# Mutating a nanobody against Latimeria caspase 1

The target is caspase 1 from Latimeria, possibly a single domain of it: MLDFLMDQEVLNEGEYEELKEASSSKREKALQFVDTVRKKGPKASEKFVQSILKEDPNLAQELGLDS

The starting nanobody, numbered sequentially along its chain: QVQLVESGGGLVQPGGSLRLSCAASGSSSIVLNSGWYRQAPGKQRELVAHIILGHVIRYADSVKGRFTISRDNAKNTVYLQMNSLKPEDTAVYYCNERTSNSDPSSPDYGKVYNSWGQGTQVTVSS

The predicted pose of the binder on its target:
């Protein structure tokens, strides 16, 4: 997920390193991504939603990011 | 956790309009998803519309072009503008929010809350 978000320019290098280091649980890490991504606007949010749906549909459902 | 209260339902003729409101109260750091669902008698609850991460809006095919969802963050209120109403839109409409606390120092960090309102009846009949 982190690498995909970097590849799609959702995250800059500083944000990538901060998120890589910050959280011990998958849910907590995803919630930190949400906080970063929603501040970046609708394109970033759409890319994140598609990424999590593809990579972890159960987590997407837990977070209410599925449609 | 948030508490959700719906309002704006009622009886309306086909072709008419209603605007539903869902006021949220309580503490919340991040709104992950705000939306409206409906349940007609004898049917399963279905998605009508939602806003994901404040930006990604999706509608059920049956309401596209007729319904508009929006959220006023200052009032913590989500709206559903329903135009060109049809008898098949008759249902109890429920609002739903998924929320979280993004503060790592918070005792509920990492929890996702799934809150539902009590529902508001919309009846479309001539």
């Amino acid at each position: 997920m982190l690498d995909f978000l970097m590849d799609q320019e959702v995250l800059n290098e500083g944000e990538y390193e901060e998120l890589k280091e910050a959280s011990s649980s998958k849910r907590e890490k995803a919630l930190q991504f949400v906080d970063t991504v929603r501040k970046k606007g609708p394109k970033a949010s759409e890319k994140f939603v598609q990424s999590i749906l593809k990579e972890d549909p159960n987590l997407a459902q837990e977070l209410g990011l599925d449609s | 956790q948030v508490q959700l209260v719906e309002s704006g339902g009622g009886l309306v003729q086909p072709g008419g309009s209603l605007r539903l409101s869902c006021a949220a109260s309580g503490s919340s750091s991040i709104v992950l998803n705000s939306g409206w669902y409906r349940q007609a008698p004898g049917k399963q609850r279905e998605l009508v519309a939602h806003i994901i991460l404040g930006h990604v809006i999706r509608y059920a095919d049956s309401v596209k072009g007729r319904f508009t969802i929006s959220r006023d963050n200052a009032k913590n209120t989500v709206y559903l503008q329903m135009n060109s109403l049809k008898p098949e839109d008759t249902a109890v409409y429920y609002c739903n929010e998924r929320t979280s606390n993004s503060d790592p120092s918070s005792p509920d960090y990492g929890k996702v809350y799934n809150s539902w309102g009590q529902g508001t009846q919309v009846t479309v009949s001539s």

All structures and effects on binding described here are computed predictions, not measurements.

## 1. Y109V

In the binder's CDR3, Tyr109 lies against target Glu28 and hydrogen-bonds to its backbone and to target Gln32. The calculation disfavors valine here and finds no reliable binding pose. Valine probably lacks both the reach and the polar group for those bonds, so the starting design remains the parent sequence.

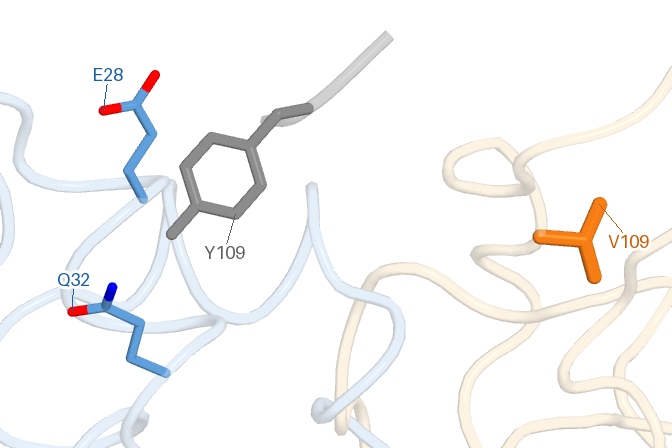
Y109V overlaid on the parent's pose near Glu28 and Gln32, with the old side chain gray, the new one orange and target residues blue. Here and below, any dashes link polar atoms that lie close in one sampled model; a bond that most other predictions lack is treated as absent in the text.

## 2. I30L+N33W+S102T

In CDR1, Ile30 touches target Asp35 and Arg38, while Asn33 hydrogen-bonds to the backbone of target Gly64. Ser102 in CDR3 only grazes target Asp35.

This mutant is strongly favored and becomes the parent sequence. Leu30 keeps the same partners, Trp33 trades the hydrogen bond for packing on target Gly64 and Leu65, and Thr102 settles against target Asp35. Binder Leu32 shifts from target Leu63 to Leu65, binder Arg98 moves its backbone bond from target Gln61 to Gly64, and binder Tyr37 bonds to the backbone of target Ser67. Closer packing may explain the gain, though no single mutation can be credited.

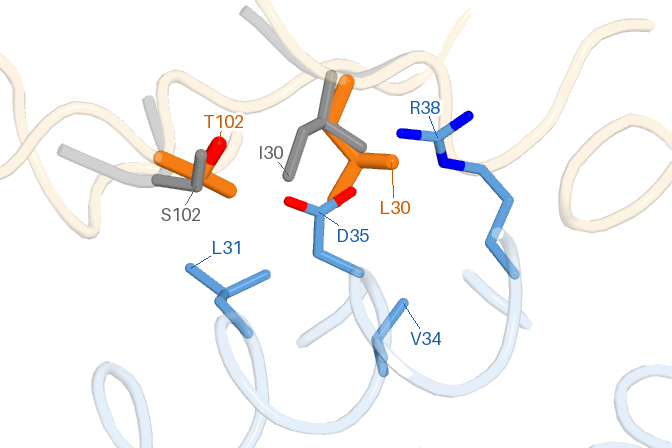
I30L and S102T beside target Leu31, Val34, Asp35 and Arg38.

## 3. R58A+T102H

Arg58 in CDR2 forms a salt bridge with target Glu46, and the binder's Thr102 rests on target Asp35. The calculation strongly disfavors the pair, leaving the pose uncertain. Alanine removes the bridge and histidine may crowd the target, but their effects cannot be separated.

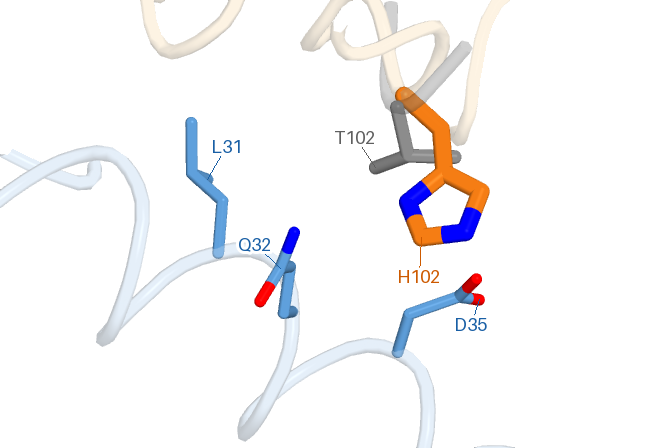
T102H superimposed on the parent's pose, near target Leu31, Gln32 and Asp35.

## 4. H55M+S100Y

His55 in CDR2 hydrogen-bonds to the backbone of target Arg38 and lies against target Gly41, Pro42 and Ser45. Ser100 in CDR3 touches target Leu31. Together the mutations are heavily disfavored, and no dependable pose emerges. Methionine cannot reproduce histidine's bond, and tyrosine may be too large for serine's place.

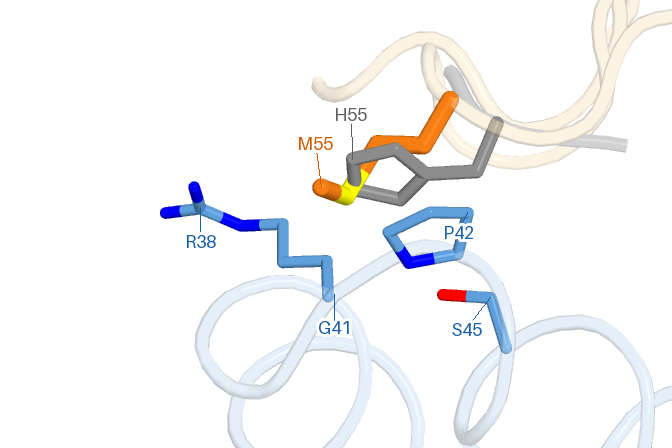
H55M with target Arg38, Gly41, Pro42 and Ser45.

## 5. L30I+T102Y

The binder's Leu30 contacts target Asp35 and Arg38, and its Thr102 also meets Asp35. Restoring isoleucine while adding tyrosine is strongly disfavored. Tyr102 spreads over target Leu31, Gln32 and Asp35, but Ile30 retains only Arg38. Binder Leu32 loses target Leu31 and Leu65, and binder Leu53 loses target Val34. The new contacts seem to come at the expense of hydrophobic packing elsewhere.

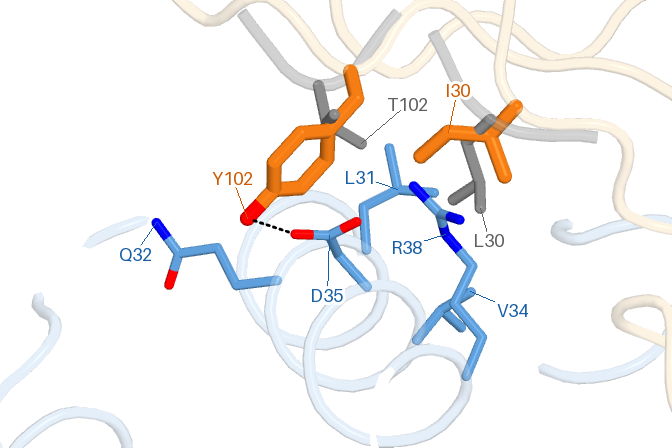
T102Y and L30I near target Leu31, Gln32, Asp35 and Arg38.

## 6. L32W

Leu32 in CDR1 nestles against target Leu31 and Leu65. Tryptophan here is sharply disfavored, with no convincing pose. Both side chains are hydrophobic, so the problem is probably the size and shape of the indole ring.

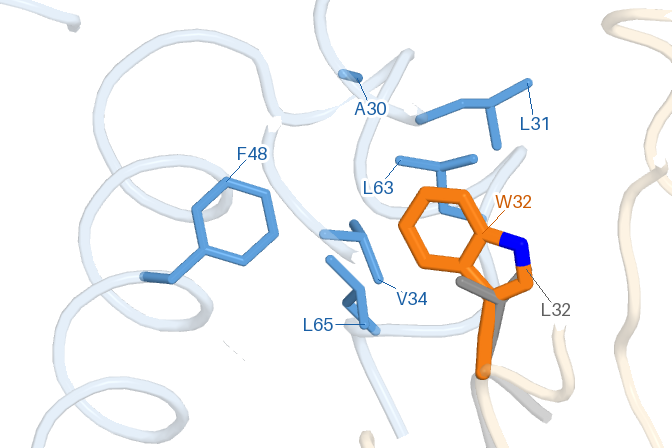
L32W among target Leu31, Val34, Phe48, Leu63 and Leu65.

## 7. S100I

The binder's Ser100, which touches target Leu31, becomes isoleucine. The calculation strongly disfavors this mutant and cannot place it reliably. Although a leucine neighbor might seem to invite a hydrophobic partner, the site may only have room for a small side chain.

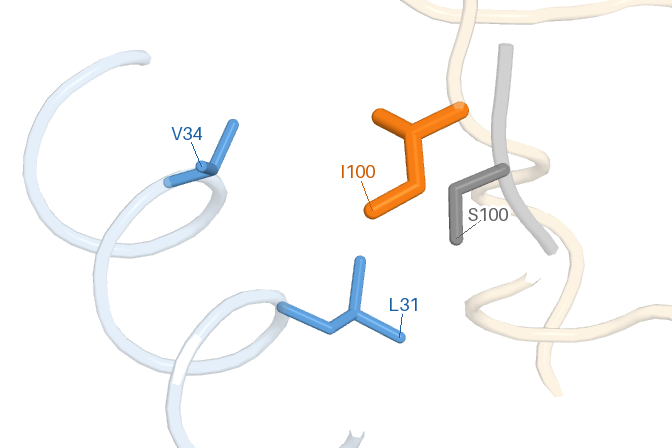
S100I next to target Leu31 and Val34.

## 8. T102Y

Tyrosine now replaces the binder's Thr102, against target Asp35, with no accompanying mutation. The result is disfavored. Tyr102 reaches target Gln32 and Asp35, but binder Leu32 again loses target Leu31 and Leu65, and binder Tyr109 loses its bond to Gln32. Tyrosine alone thus disturbs other contacts, probably through its bulk.

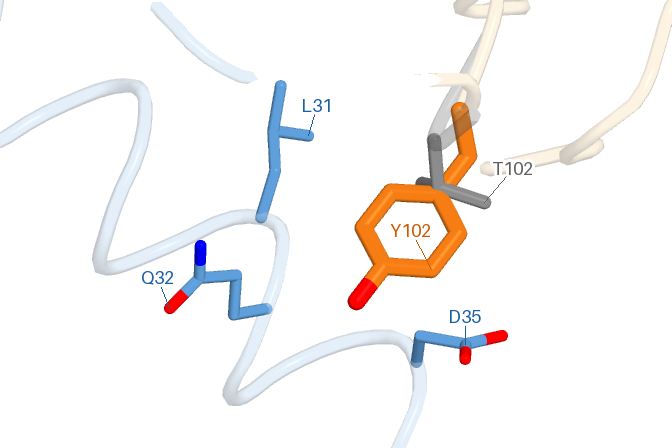
T102Y facing target Leu31, Gln32 and Asp35.

## 9. L53F

Leu53 in CDR2 sits in a largely hydrophobic pocket formed by target Val34, Arg38, Ser45, Phe48 and Leu65. Phenylalanine is strongly disfavored by the calculation. The ring gains target Val49 but gives up Arg38 and Ser45. Binder Leu30 and Trp33 pick up target Val34 and Ser67 respectively, while binder Leu32 loses target Leu65 and binder Val112 loses target Leu31. The larger side chain appears to shift how the nanobody sits.

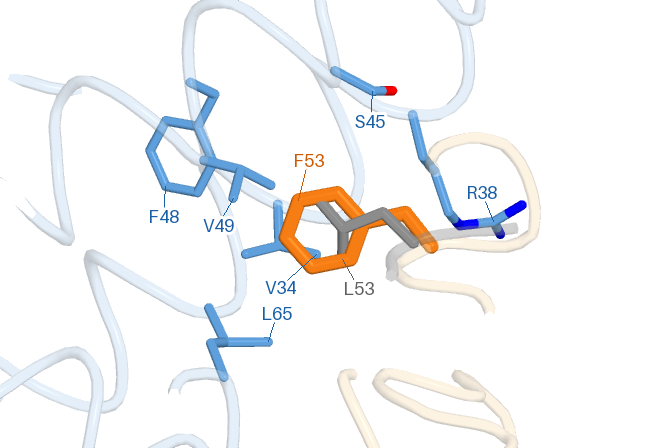
L53F amid target Val34, Arg38, Ser45, Phe48, Val49 and Leu65.

## 10. R58H+D108Y

The binder's Arg58 pairs with target Glu46, whereas Asp108 in CDR3 has no lasting contact with the target. The calculation favors this mutant, making it the new parent sequence. Neither His58 nor Tyr108 touches the target consistently, and binder Leu30 loses target Arg38. The contacts do not explain the gain, but the salt bridge is evidently dispensable in this combination.

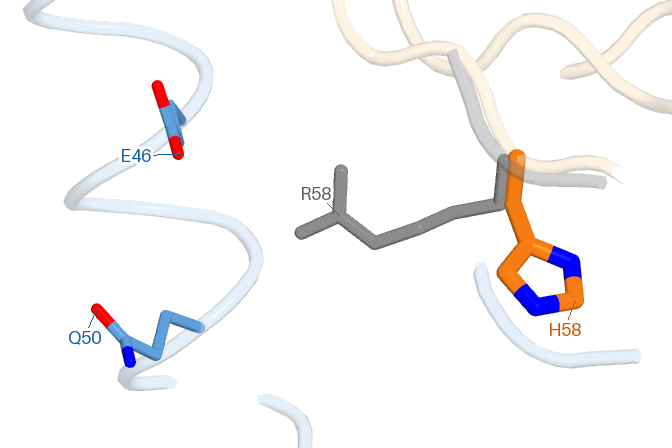
R58H near target Glu46 and Gln50.

## 11. W33N+Y108D

Two binder positions return to their starting residues: Trp33, which lies on target Leu65, and Tyr108, which has no stable partner. The double reversion is heavily disfavored and yields no trustworthy pose. Losing tryptophan's hydrophobic surface is a plausible cause, though position 108 may also contribute.

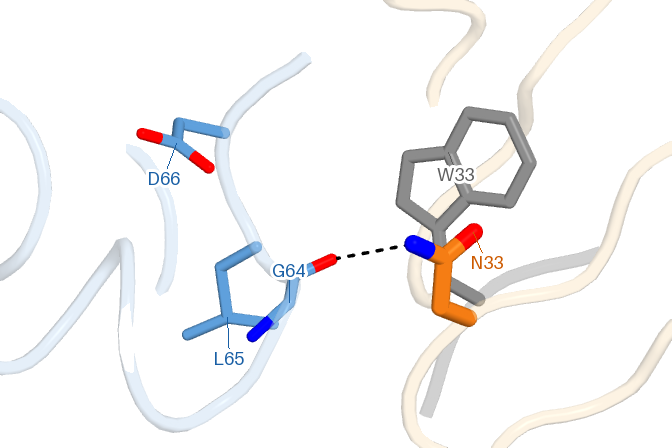
W33N beside target Gly64, Leu65 and Asp66.

## 12. T102Y

In the current parent sequence, Thr102 both hydrogen-bonds to and presses against target Asp35. In this background the calculation strongly disfavors tyrosine. Tyr102 touches target Gln32 and Asp35 without that bond, and binder Gly110 loses its backbone bond to target Arg27. Threonine's short reach probably places its hydroxyl better while leaving the loop undisturbed.

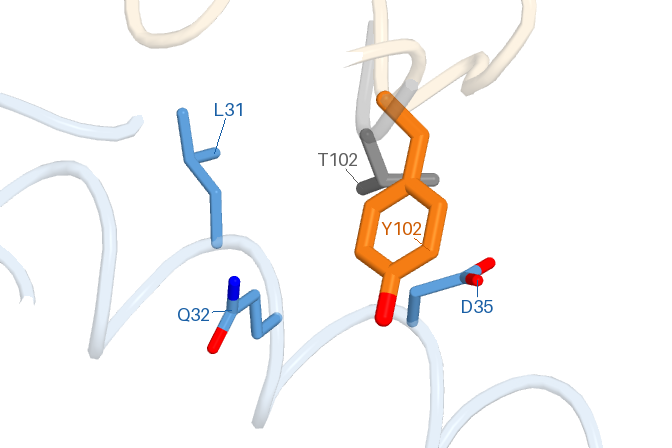
T102Y with target Leu31, Gln32 and Asp35.

## 13. R98L+G110M+V112G

All these mutations fall in CDR3. Arg98 hydrogen-bonds to the backbone of target Gly64 and Asp66, the backbone of Gly110 bonds to target Arg27, and Val112 touches target Leu31 and Leu63. The combination is strongly disfavored, its pose unresolved. Lost hydrogen-bond donors at 98, reduced flexibility at 110 and lost packing at 112 could each be responsible.

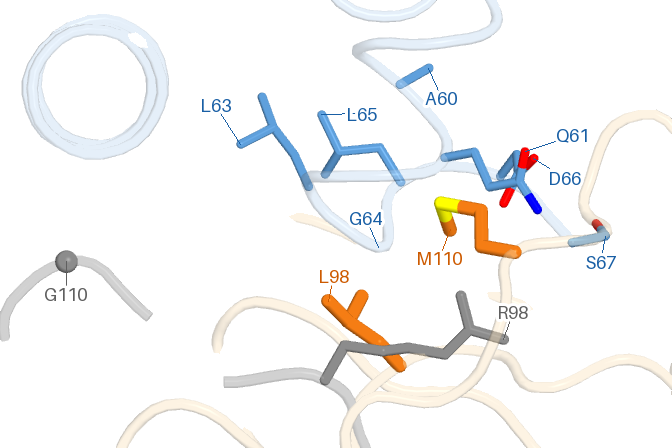
R98L and G110M laid onto the parent's pose, with target Gln61, Leu63, Gly64 and Asp66.

## 14. L30D+L53R+K111P

The binder's Leu30 rests on target Asp35, Leu53 fills its pocket around target Val34 and Phe48, and Lys111 in CDR3 brushes target Arg27 and Leu31. This mutant is sharply disfavored and has no credible pose. Aspartate may be repelled by target Asp35, arginine would bring charge into a hydrophobic site, and proline could distort the loop.

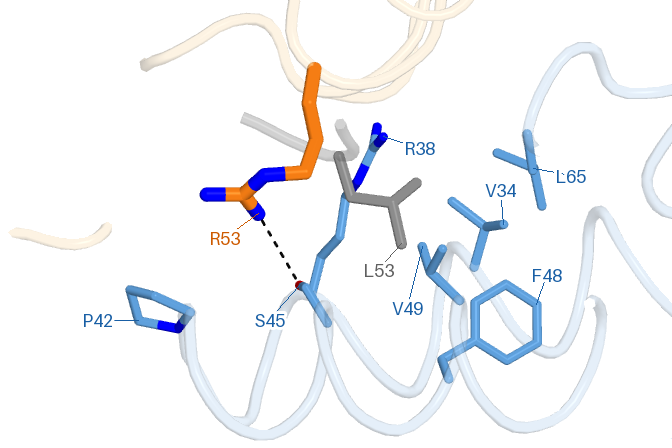
L53R among target Val34, Arg38, Ser45, Phe48 and Leu65.

## 15. L53Y+V56L+S100D

Near the binder's pocket-filling Leu53, Val56 in CDR2 touches target Ser45, Glu46 and Val49. Binder Ser100 meets target Leu31. The calculation heavily disfavors changing them together and settles on no clear pose. Every replacement is larger, and aspartate also puts charge beside a leucine, so crowding or poor solvation may be to blame.

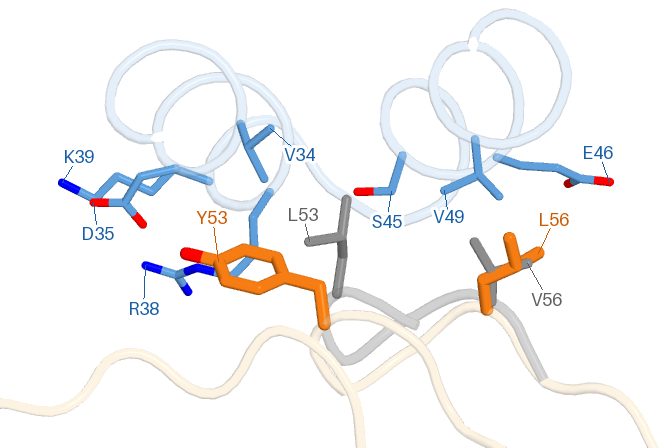
L53Y and V56L overlaid on the parent's pose, near target Val34, Arg38, Ser45, Glu46 and Val49.

## 16. R98G+S100N

The binder's Arg98 bonds to the backbone of target Gly64 and Asp66, while its Ser100 contacts target Leu31. The pair is strongly disfavored, again without a reliable pose. Glycine removes the bonding side chain, and asparagine, though polar like serine, may need too much room.

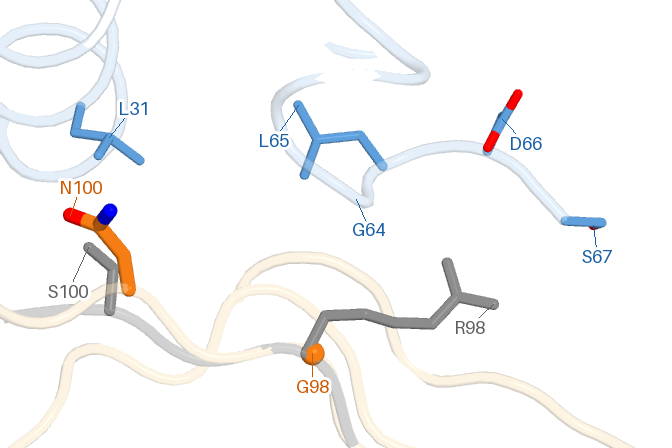
R98G and S100N on the parent's pose, with target Leu31, Gly64 and Asp66.

## 17. H50N

His50 in CDR2 makes only glancing contact with target Ser67. Asparagine is favored by the calculation and is carried forward. Its contact with Ser67 is just as marginal, so the interface offers no clear explanation.

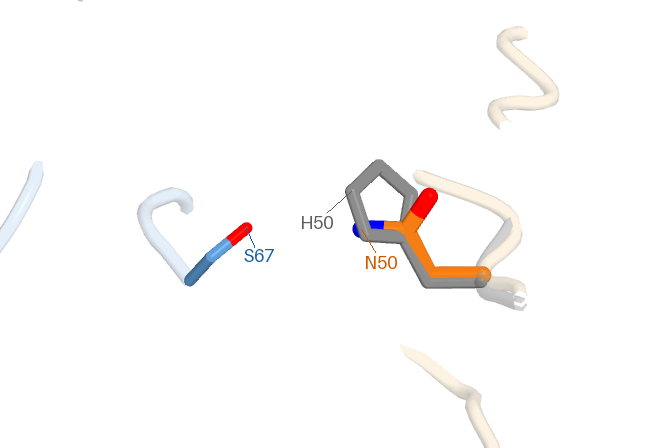
H50N near target Ser67.

## What the predictions favor for this target

The best design carries I30L+N33W+H50N+R58H+S102T+D108Y. It is strongly favored over the starting nanobody, and its interface is predicted with confidence.

Its sequence is: QVQLVESGGGLVQPGGSLRLSCAASGSSSLVLWSGWYRQAPGKQRELVANIILGHVIHYADSVKGRFTISRDNAKNTVYLQMNSLKPEDTAVYYCNERTSNTDPSSPYYGKVYNSWGQGTQVTVSS

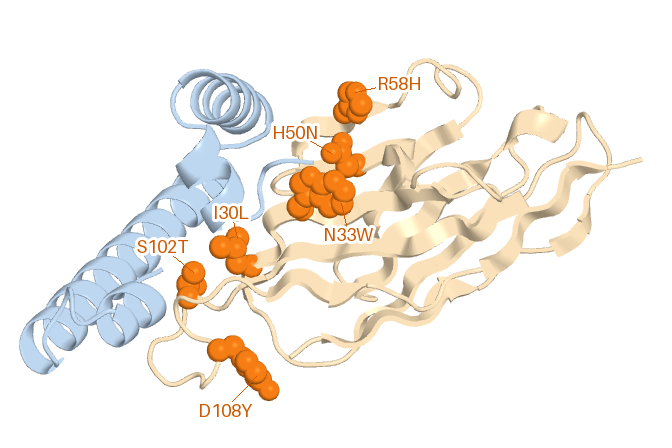
The final complex, with the target pale blue, the binder pale orange and side chains that differ from the start as orange spheres.

The predictions favor closely fitted hydrophobic side chains on the target surface formed by Leu31, Val34, Phe48, Val49, Leu63 and Leu65. Binder Leu32 and Leu53 appear central, and enlarging either to an aromatic residue is disfavored even as a single mutation. Binder Trp33, Ile52, Val56 and Val112 extend this packing, while Leu30 rests on target Asp35.

Around that core, the modelled binder hydrogen-bonds through His55 to the backbone of target Arg38, through Arg98 to the backbone of target Gly64 and Asp66, and through its own backbone at Gly110 to target Arg27. These seem worth preserving, although they were only changed in combinations. Binder Tyr109, against target Glu28, is preferred to valine.

Small polar residues are favored at binder positions 100 and 102: serine against target Leu31, and threonine against target Gln32 and Asp35. Positions 50, 58 and 108 have little or no contact with the target and tolerate change. Above all, the predictions argue against adding bulk at binder positions 32, 53, 100 and 102 and, more tentatively, against putting charge on the hydrophobic patch.